# A nanobody on the C-terminal helix and strand of an AsnC family protein

The surface covered here is built from a helix near the end of the target chain and the strand that follows it. The helix offers a broad tryptophan flanked by acidic and basic side chains; the strand offers exposed backbone edged with small polar residues. The target is an AsnC family protein from Bacillota, a family best known for bacterial transcription regulators. The binder is a nanobody. Structures and effects alike were computed from models, not measured at the bench.

Target sequence: MDELDIKIINIISNNARISHEEISRNLHISRQAIHQRIKRLEENGVIKGYKSIIDWTELGEDTRAYIYVKVNMLNFKEDIKQYINIVVPNVVVEECQRIHGDWCIVIKVRAKSTTDITNFIDQLWKVKSTMDTSTTFILSTIIEDGIK

Starting nanobody sequence: QVQLVESGGGLVQPGGSLRLSCAASGSTSGTFAMGWYRQAPGKQRELVAHIFLSGNTDYADSVKGRFTISRDNAKNTVYLQMNSLKPEDTAVYYCNEIRSTTTGGRITVRINYDSWGQGTQVTVSS

The two are predicted to dock like this:
């Protein structure tokens, strides 16, 4: 990865809808060269994907939470797939990270109601590794994915 | 806290049925779920079934379709109806709770490790 690739990444990270023609003009590189470099960055996994950043409260998904899970480490490797495969109506898992400390994983969810969050917690407790869960609700979002 | 008393065990022939009871007394206001567990000689205690405050239930694969967990709120009692019993169901059966507490806007759910009782013996043999 060279300096020009880094410049392309910086442009796209700030505006993913920018045209390759505009990038070409800014960097004084042919449009075809820009296309080829972006394709390589995608194929190599440097650009992992593109998503819209959506205010889900406008769509009635007002309930958001962090759910911390303490797990029995003897079974965790087999059970991590069960955690990430949980599907509950009206609940979307936005993030799932393994963390250091007394808690082992943290799951960020959005949902339509607190009842939906309770149903998700019920499913967490069906995974045999689960020892404790702790849920804290998000009051408001100040910055998300770098958007103020 | 909650006090839990198991009853209803006994000797039964293969294919028979038993109904276990778990009577709760004391404060049940923090109960997230009730569960039945069993321990055979020389084996670790294992989950048999849960009934959650939400009304959802869950079962170990070895008992699905044969056992039914239910709750009578008026009596503060949880039942395990065991049908089509097999010799491998022989064990001491225990009930316990999973507790939910809310402190400072955080909801914590955990097994109540201090409430295990004596259990009730189930023996399935000819």

Numbering runs sequentially along each chain, so nanobody positions do not follow antibody schemes.

In the starting model, the binder's Phe32 in CDR1 and Phe52 in CDR2 lay against the target's helix, around Asp122 and Trp125. Binder residues Ser54 and Asn56 hydrogen-bonded to Asp122, while Asp58 rested on Lys126. In CDR3, Ile98, Val109 and Ile111 covered Trp125, Arg106 reached Ser134, and the backbones of Ile107 and Val109 paired with those of the target's Thr135 and Thr133. This was the first working design, the reference for each variant until a better one replaced it.

## CDR2 and CDR3 across the helix and strand

The first variant combined His50 to Ile, Arg106 to Tyr and Arg110 to Trp. It is predicted to bind far more weakly, and the working design stood. Arg106 had hydrogen-bonded to the target's Ser134 and lain against Thr136; His50 and Arg110 had made only marginal contact. The variant's model gave no dependable placement. Tyrosine lacks arginine's charged, multi-pronged end group, which may have mattered, but the three changes cannot be separated.

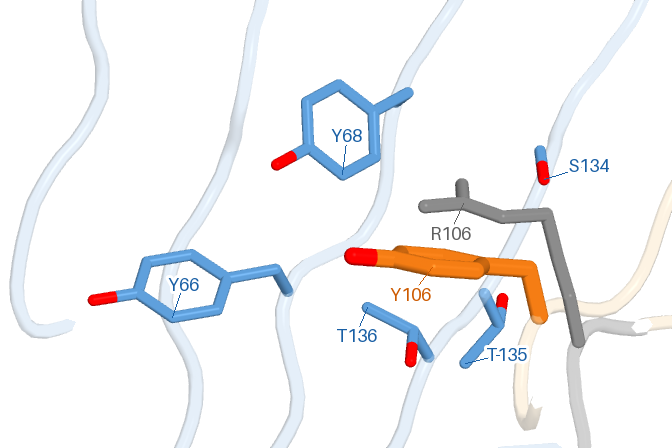
Arg106 to Tyr, laid onto the earlier design's pose, near the target's Tyr66, Tyr68, Ser134, Thr135 and Thr136 (old side chain gray, new one orange, target residues blue). Here and below, any dashes link polar atoms that lie close in one sampled model; the text follows the consensus of the predictions, so the two can differ.

Next came Phe52 to Val with Ile111 to Met. This pair ranks far lower, so neither replacement was kept. Phe52 had covered the target's Asp122, Trp125 and Lys126, and Ile111 had touched Trp125. The binding arrangement could not be modelled with confidence. Valine is smaller and has no aromatic ring, a likely handicap beside a tryptophan, though Met111 may share the blame.

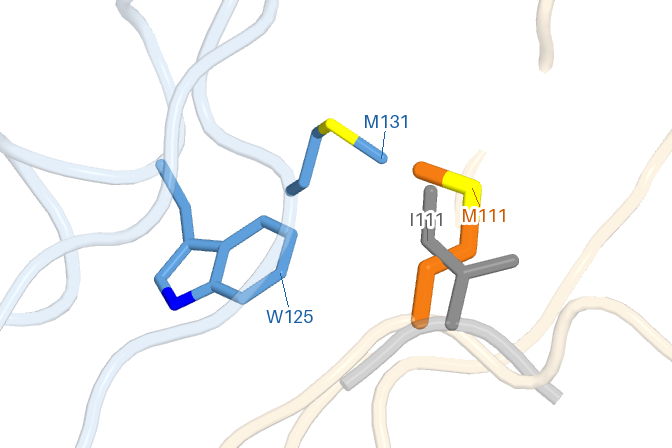
Ile111 to Met, with the target's Trp125 and Met131.

Phe52 to Asn was then paired with Ile107 to Lys. The combination is predicted to be strongly deleterious, and the working design did not change. Ile107 had rested on the target's Phe137 while its backbone paired with Thr135. Again no reliable complex emerged. Both replacements put polar groups where hydrophobic side chains had sat, which plausibly cost favorable contact.

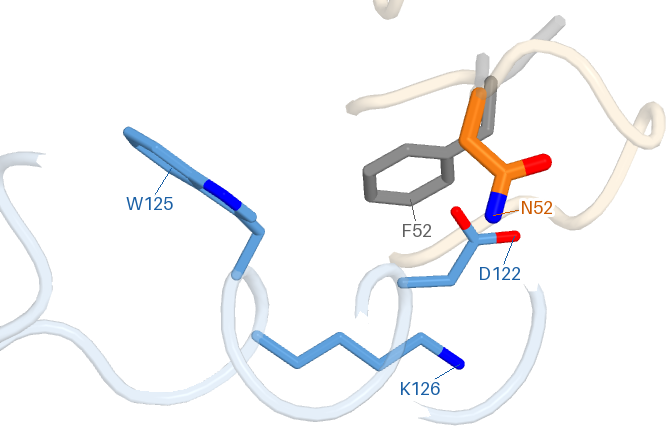
Phe52 to Asn, laid onto the earlier design's pose, near the target's Asp122, Trp125 and Lys126.

## CDR1 and CDR2 at Asp122 and Lys126

Another variant carried Phe32 to Tyr and Asn56 to Asp. Predicted binding is stronger, and both replacements entered the working design. Tyr32 still lay against the target's Trp125 and added a hydrogen bond to Asp122. Asp56 gave up asparagine's hydrogen bond to Asp122 for a salt bridge with Lys126. Phe52 lost its contact with Asp122, and Ser54 its hydrogen bond there. The attraction between Asp56 and the lysine may have helped, but the two changes were not tested apart.

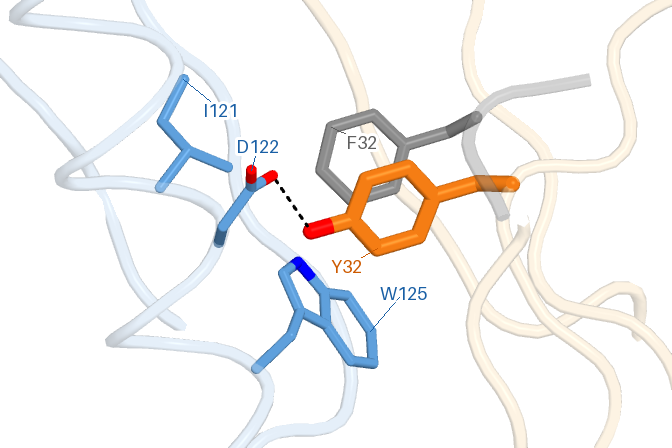
Phe32 to Tyr, with the target's Ile121, Asp122 and Trp125.

## CDR3 over Trp125

Ile98 to Leu and Val109 to Ile were introduced together. The variant ranks higher, and both were carried forward. Each new side chain still covered the target's Trp125, and the backbone pairing of residue 109 with Thr133 persisted. Elsewhere, Arg106 came to rest on Tyr68 and Thr108 hydrogen-bonded to Ser134, while Ile107 left Phe137 and Ile111 left Trp125. A subtly better hydrophobic fit is possible, but the contacts do not show which replacement mattered.

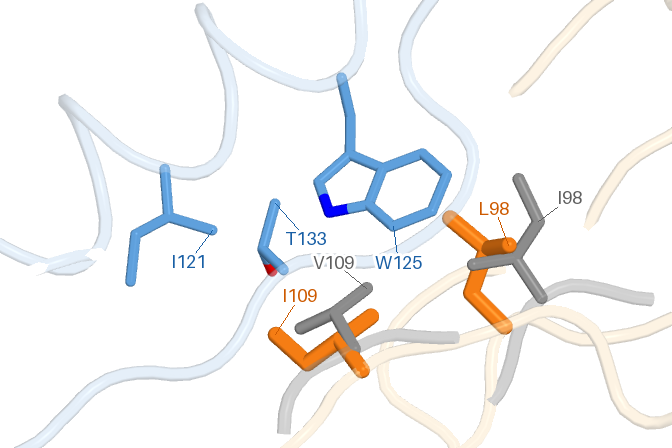
Val109 to Ile and Ile98 to Leu, with the target's Ile121, Trp125 and Thr133.

The following variant put Thr57 to Leu alongside a reversal, Ile109 to Val. It is predicted to be neutral, and the working design kept Thr57 and Ile109. Val109 made the same contacts as Ile109, and Leu57 grazed the target's Lys126 much as threonine had. Ser54 and Asp56 gained hydrogen bonds to Asp122 and Gln123, while Tyr32 lost one to the backbone of Asp122. Valine and isoleucine are similar in character, which fits the small effect, although offsetting changes cannot be excluded.

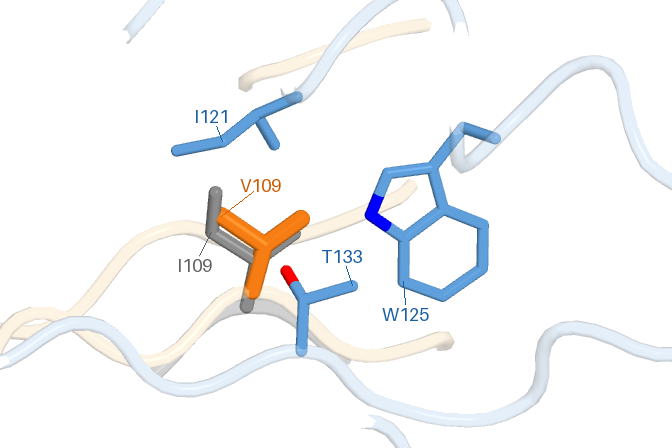
Ile109 to Val, with the target's Ile121, Trp125 and Thr133.

## The edge of CDR2 and the end of CDR3

Leu53 to Asn, Thr57 to Leu and Tyr113 to Glu were made as a set. Together they are predicted to boost binding, and all three joined the working design. Residue 53 had no lasting contact with the target before or after, and Glu113 gave up only a faint touch on Met131. The backbone of Leu57 now hydrogen-bonded to Lys126. Ser54 again bonded to Asp122, and Asp56 to Gln123, though Asp56 also sat near the like charge of Asp122. The contacts do not reveal which replacement brought the gain.

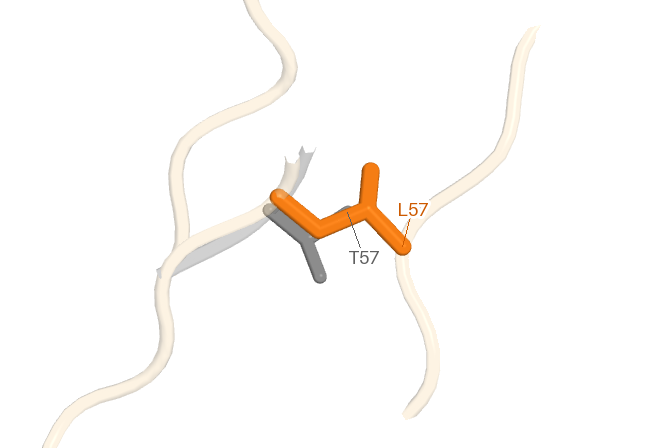
Thr57 to Leu, with no target residue close enough to be drawn.

## CDR1 and CDR2 on the helix

In the next variant, Tyr32 to Val, Phe52 to Leu and Asp58 to Gly appeared together. Predicted binding is far weaker, and none was retained. Tyr32 had hydrogen-bonded to Asp122 and to the backbones of Thr118 and Asp122 in the target. In the new model the nanobody moved to another site: Leu52 skimmed Leu4, Ile29, Ala33 and Arg37, and Gly58 skimmed Ser30 and Gln32. Losing two aromatic side chains may have weakened its hold on the helix.

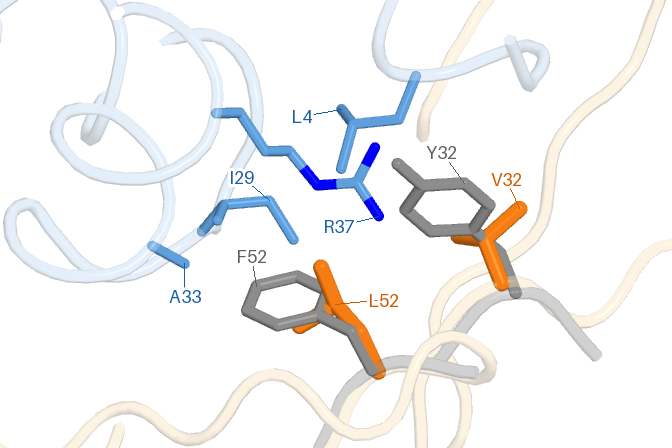
Phe52 to Leu and Tyr32 to Val, with the old binder laid onto the new pose, near the target's Leu4, Ile29, Ala33 and Arg37.

## Phe52 and the strand pairing

Phe52 to Arg, Gly105 to Arg and Ile107 to Pro formed another variant. It is predicted to diminish binding greatly, leaving the working design as it was. The model offered no trustworthy position for the binder. The backbone of Ile107 had paired with that of the target's Thr135; proline is rigid and lacks the usual backbone N–H, so it may have disturbed this pairing. The two added arginines could also have contributed.

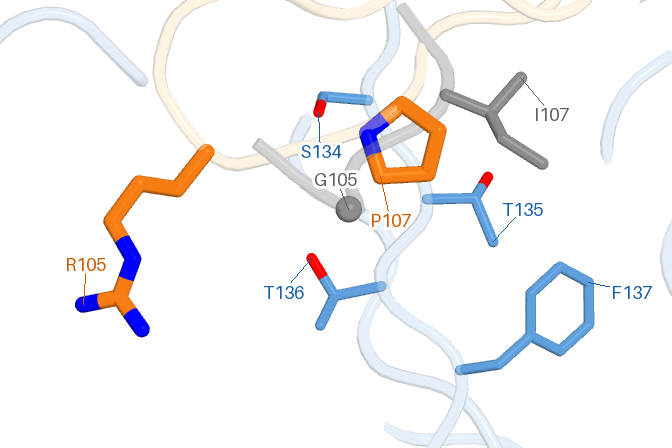
Ile107 to Pro and Gly105 to Arg, with the target's Ser134, Thr135, Thr136 and Phe137.

Two serines came next, Tyr32 to Ser and Ile107 to Ser. The variant ranks far lower, and the working design was retained. Its predicted placement was too uncertain to compare contacts. Serine is much shorter than tyrosine and probably could not recover Tyr32's reach across Thr118, Ile121 and Asp122 of the target, but Ser107 was changed at the same time.

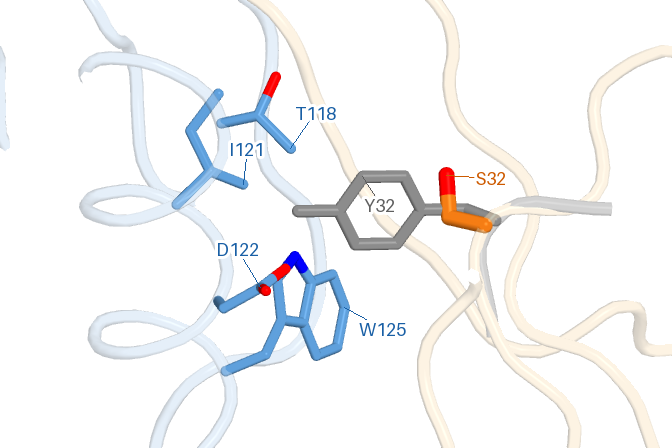
Tyr32 to Ser, laid onto the earlier design's pose, near the target's Thr118, Ile121, Asp122 and Trp125.

## The aromatic and acidic side chains of CDR2

The pair Phe52 to Tyr and Asp58 to Glu left an aromatic ring and an acid in place. Even so, it is predicted to bind far more weakly and was set aside. Tyr52 kept its contact with the target's Lys126 but lost those with Asp122 and Trp125; Glu58 still rested on Lys126. Hydrogen bonds from Ser54 to Asp122 and from Asp56 to Gln123 also disappeared, while Arg106 gained one to Thr136. The extra hydroxyl on Tyr52 may suit this spot poorly.

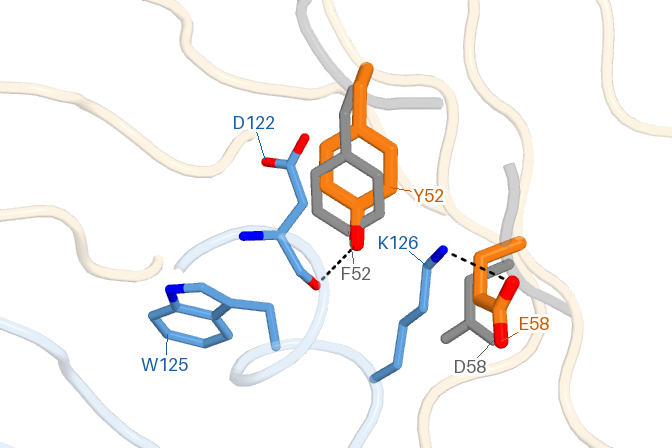
Phe52 to Tyr and Asp58 to Glu, with the target's Asp122, Trp125 and Lys126.

## CDR1 and CDR3 on either side of Trp125

Tyr32 to Glu was combined with Leu98 to Phe. The result is predicted to be strongly deleterious, and the working design stayed put. Phe98 still covered the target's Trp125, but Glu32 held no stable contact. A negative charge near Asp122 would be expected to meet repulsion, a plausible contributor; Phe98's own effect remains unknown.

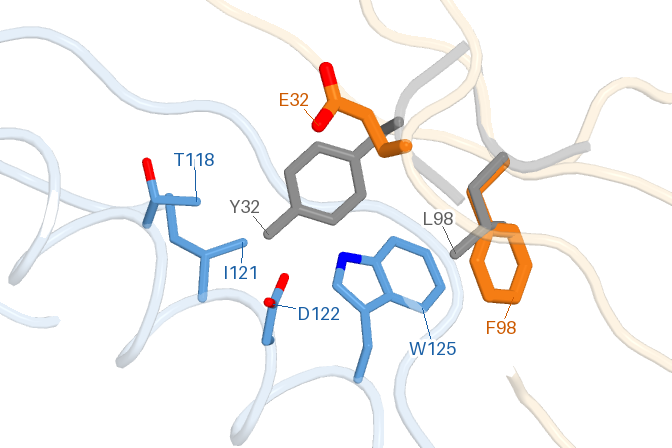
Tyr32 to Glu and Leu98 to Phe, with the target's Thr118, Ile121, Asp122 and Trp125.

## The charge at position 56

Asp56 to Asn, Leu98 to Thr and Ile107 to Lys were tried at once. The variant ranks far lower, and all three were dropped. Asn56 bonded to the target's Asp122 but lost the salt bridge with Lys126 and the hydrogen bond to Gln123. Thr98 still touched Trp125, and Lys107 kept its backbone pairing with Thr135. Neutral asparagine cannot replace the lost charge attraction, which may explain part of the decline.

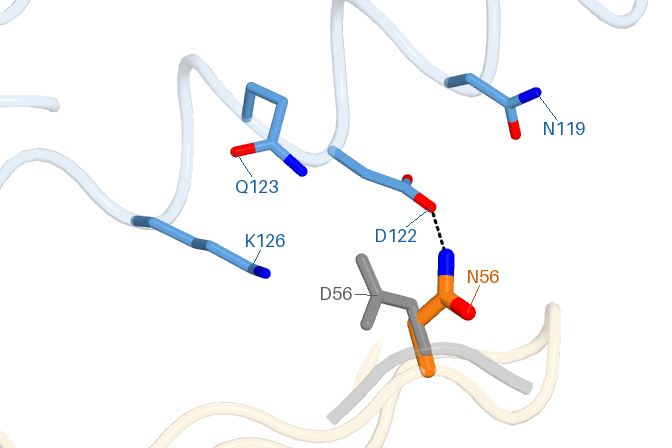
Asp56 to Asn, with the target's Asn119, Asp122, Gln123 and Lys126.

## CDR3 at the strand

Asp58 to Glu returned, now with Thr108 to Arg. Predicted binding is weaker, and the working design held its place. Arg108 formed a salt bridge with the target's Asp132 and lay against Trp103 and Ser134, and the binder's Asp61 bridged to Lys128. Yet Phe52 lost its contact with Asp122, and Ser54 its hydrogen bond there. The new charge pairs evidently did not compensate in the prediction; the contacts do not settle why.

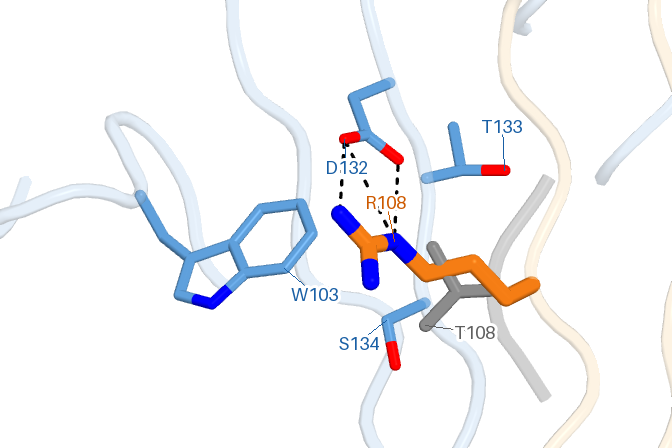
Thr108 to Arg, with the target's Trp103, Asp132, Thr133 and Ser134.

## Phe52 beside residue 57

Phe52 to Leu and Leu57 to Met made up the following variant. It is predicted to bind more weakly, and neither was adopted. Leu52 kept its contact with the target's Asp122 but lost Trp125 and Lys126, while Met57 lost the backbone hydrogen bond to Lys126. Leucine is hydrophobic but not aromatic, so it may be a poorer partner for the tryptophan.

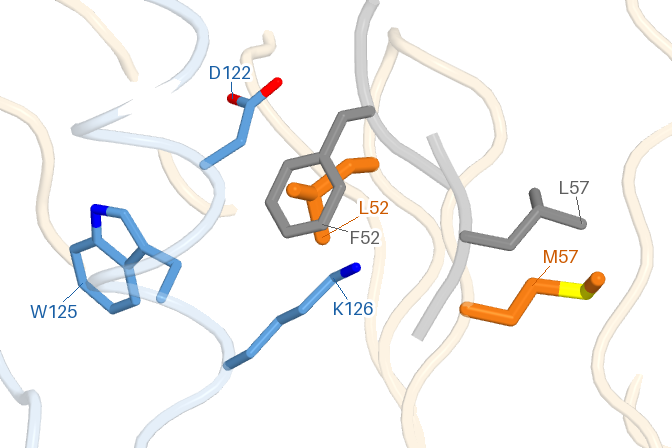
Phe52 to Leu and Leu57 to Met, with the target's Asp122, Trp125 and Lys126.

## Ser54 and the center of CDR3

Ser54 to Asn and Ile109 to His were examined together. The pair is predicted to diminish binding greatly and was not carried forward. Asn54 still bonded to the target's Asp122. His109 retained Trp125 and the backbone pairing with Thr133, even adding contact with Ile121 and another hydrogen bond to Thr133. These local contacts do not account for the drop, though a polar ring may be less at ease than isoleucine against Trp125.

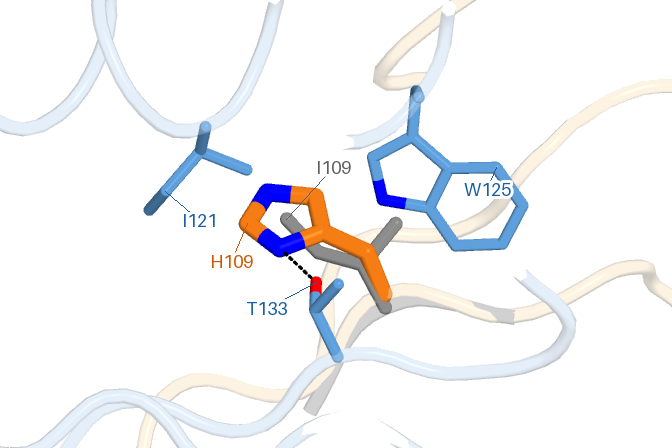
Ile109 to His, with the target's Ile121, Trp125 and Thr133.

## Both aromatics and Arg106

Tyr32 to Thr, Phe52 to Lys and Arg106 to Lys were combined in one variant. It ranks far lower than the working design, which remained unchanged. No convincing arrangement on the target was found. Lys106 preserved arginine's positive charge, but the variant lost the aromatic rings at 32 and 52, a likely though unisolated cause.

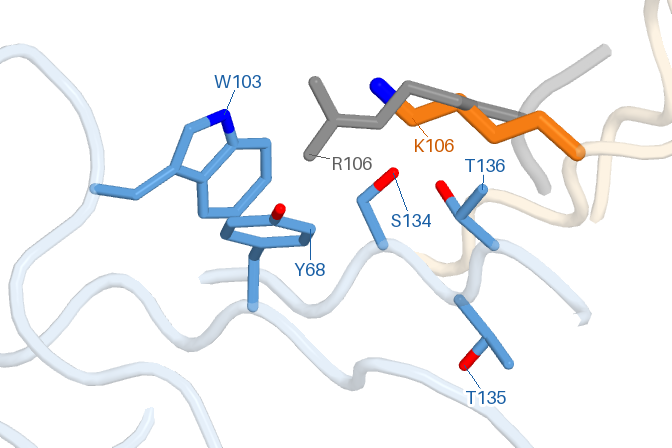
Arg106 to Lys, with the target's Tyr68, Trp103, Ser134, Thr135 and Thr136.

## The complete interface

The overall best was the working design bearing Phe32 to Tyr, Leu53 to Asn, Asn56 to Asp, Thr57 to Leu, Ile98 to Leu, Val109 to Ile and Tyr113 to Glu. Its predicted binding is far stronger than the starting nanobody's, and its interface was modelled with confidence.

Final nanobody sequence: QVQLVESGGGLVQPGGSLRLSCAASGSTSGTYAMGWYRQAPGKQRELVAHIFNSGDLDYADSVKGRFTISRDNAKNTVYLQMNSLKPEDTAVYYCNELRSTTTGGRITIRINEDSWGQGTQVTVSS

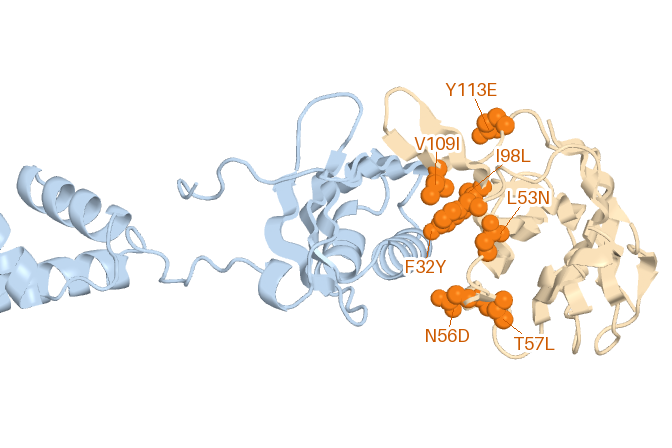
The whole final complex, with the target in pale blue, the binder in pale orange and the side chains that differ from the start as orange spheres.

## What this target wants from a binder

The predictions favor an aromatic, hydrophobic anchor at binder position 52, over the target's Asp122, Trp125 and Lys126. Phenylalanine outranked every substitute, including tyrosine, though each arrived with other changes. At position 32 they favor tyrosine, which combines a ring with hydrogen bonding; small or acidic substitutes accompanied weaker predictions.

Near Lys126, an acid at position 56 looks useful despite its closeness to Asp122. Aspartate is also the safer choice at 58, since glutamate and glycine appeared only in weaker combinations. Leucine at 57 remains unproven, being neutral in one setting and part of a gain in another.

Against Trp125, the predictions favor leucine at 98 and a branched hydrophobic residue at 109, where valine and isoleucine were not clearly separated. Along the strand, they favor keeping Arg106 and Ile107. Proline, serine and lysine at 107 all came with large losses, even where lysine kept the backbone pairing.

What to avoid is losing the ring at 52 or 32, putting negative charge at 32, or assuming that an extra contact guarantees a gain: Arg108 won a salt bridge and His109 a hydrogen bond, yet both variants ranked lower. Because every variant changed several residues, these remain preferences, not isolated effects.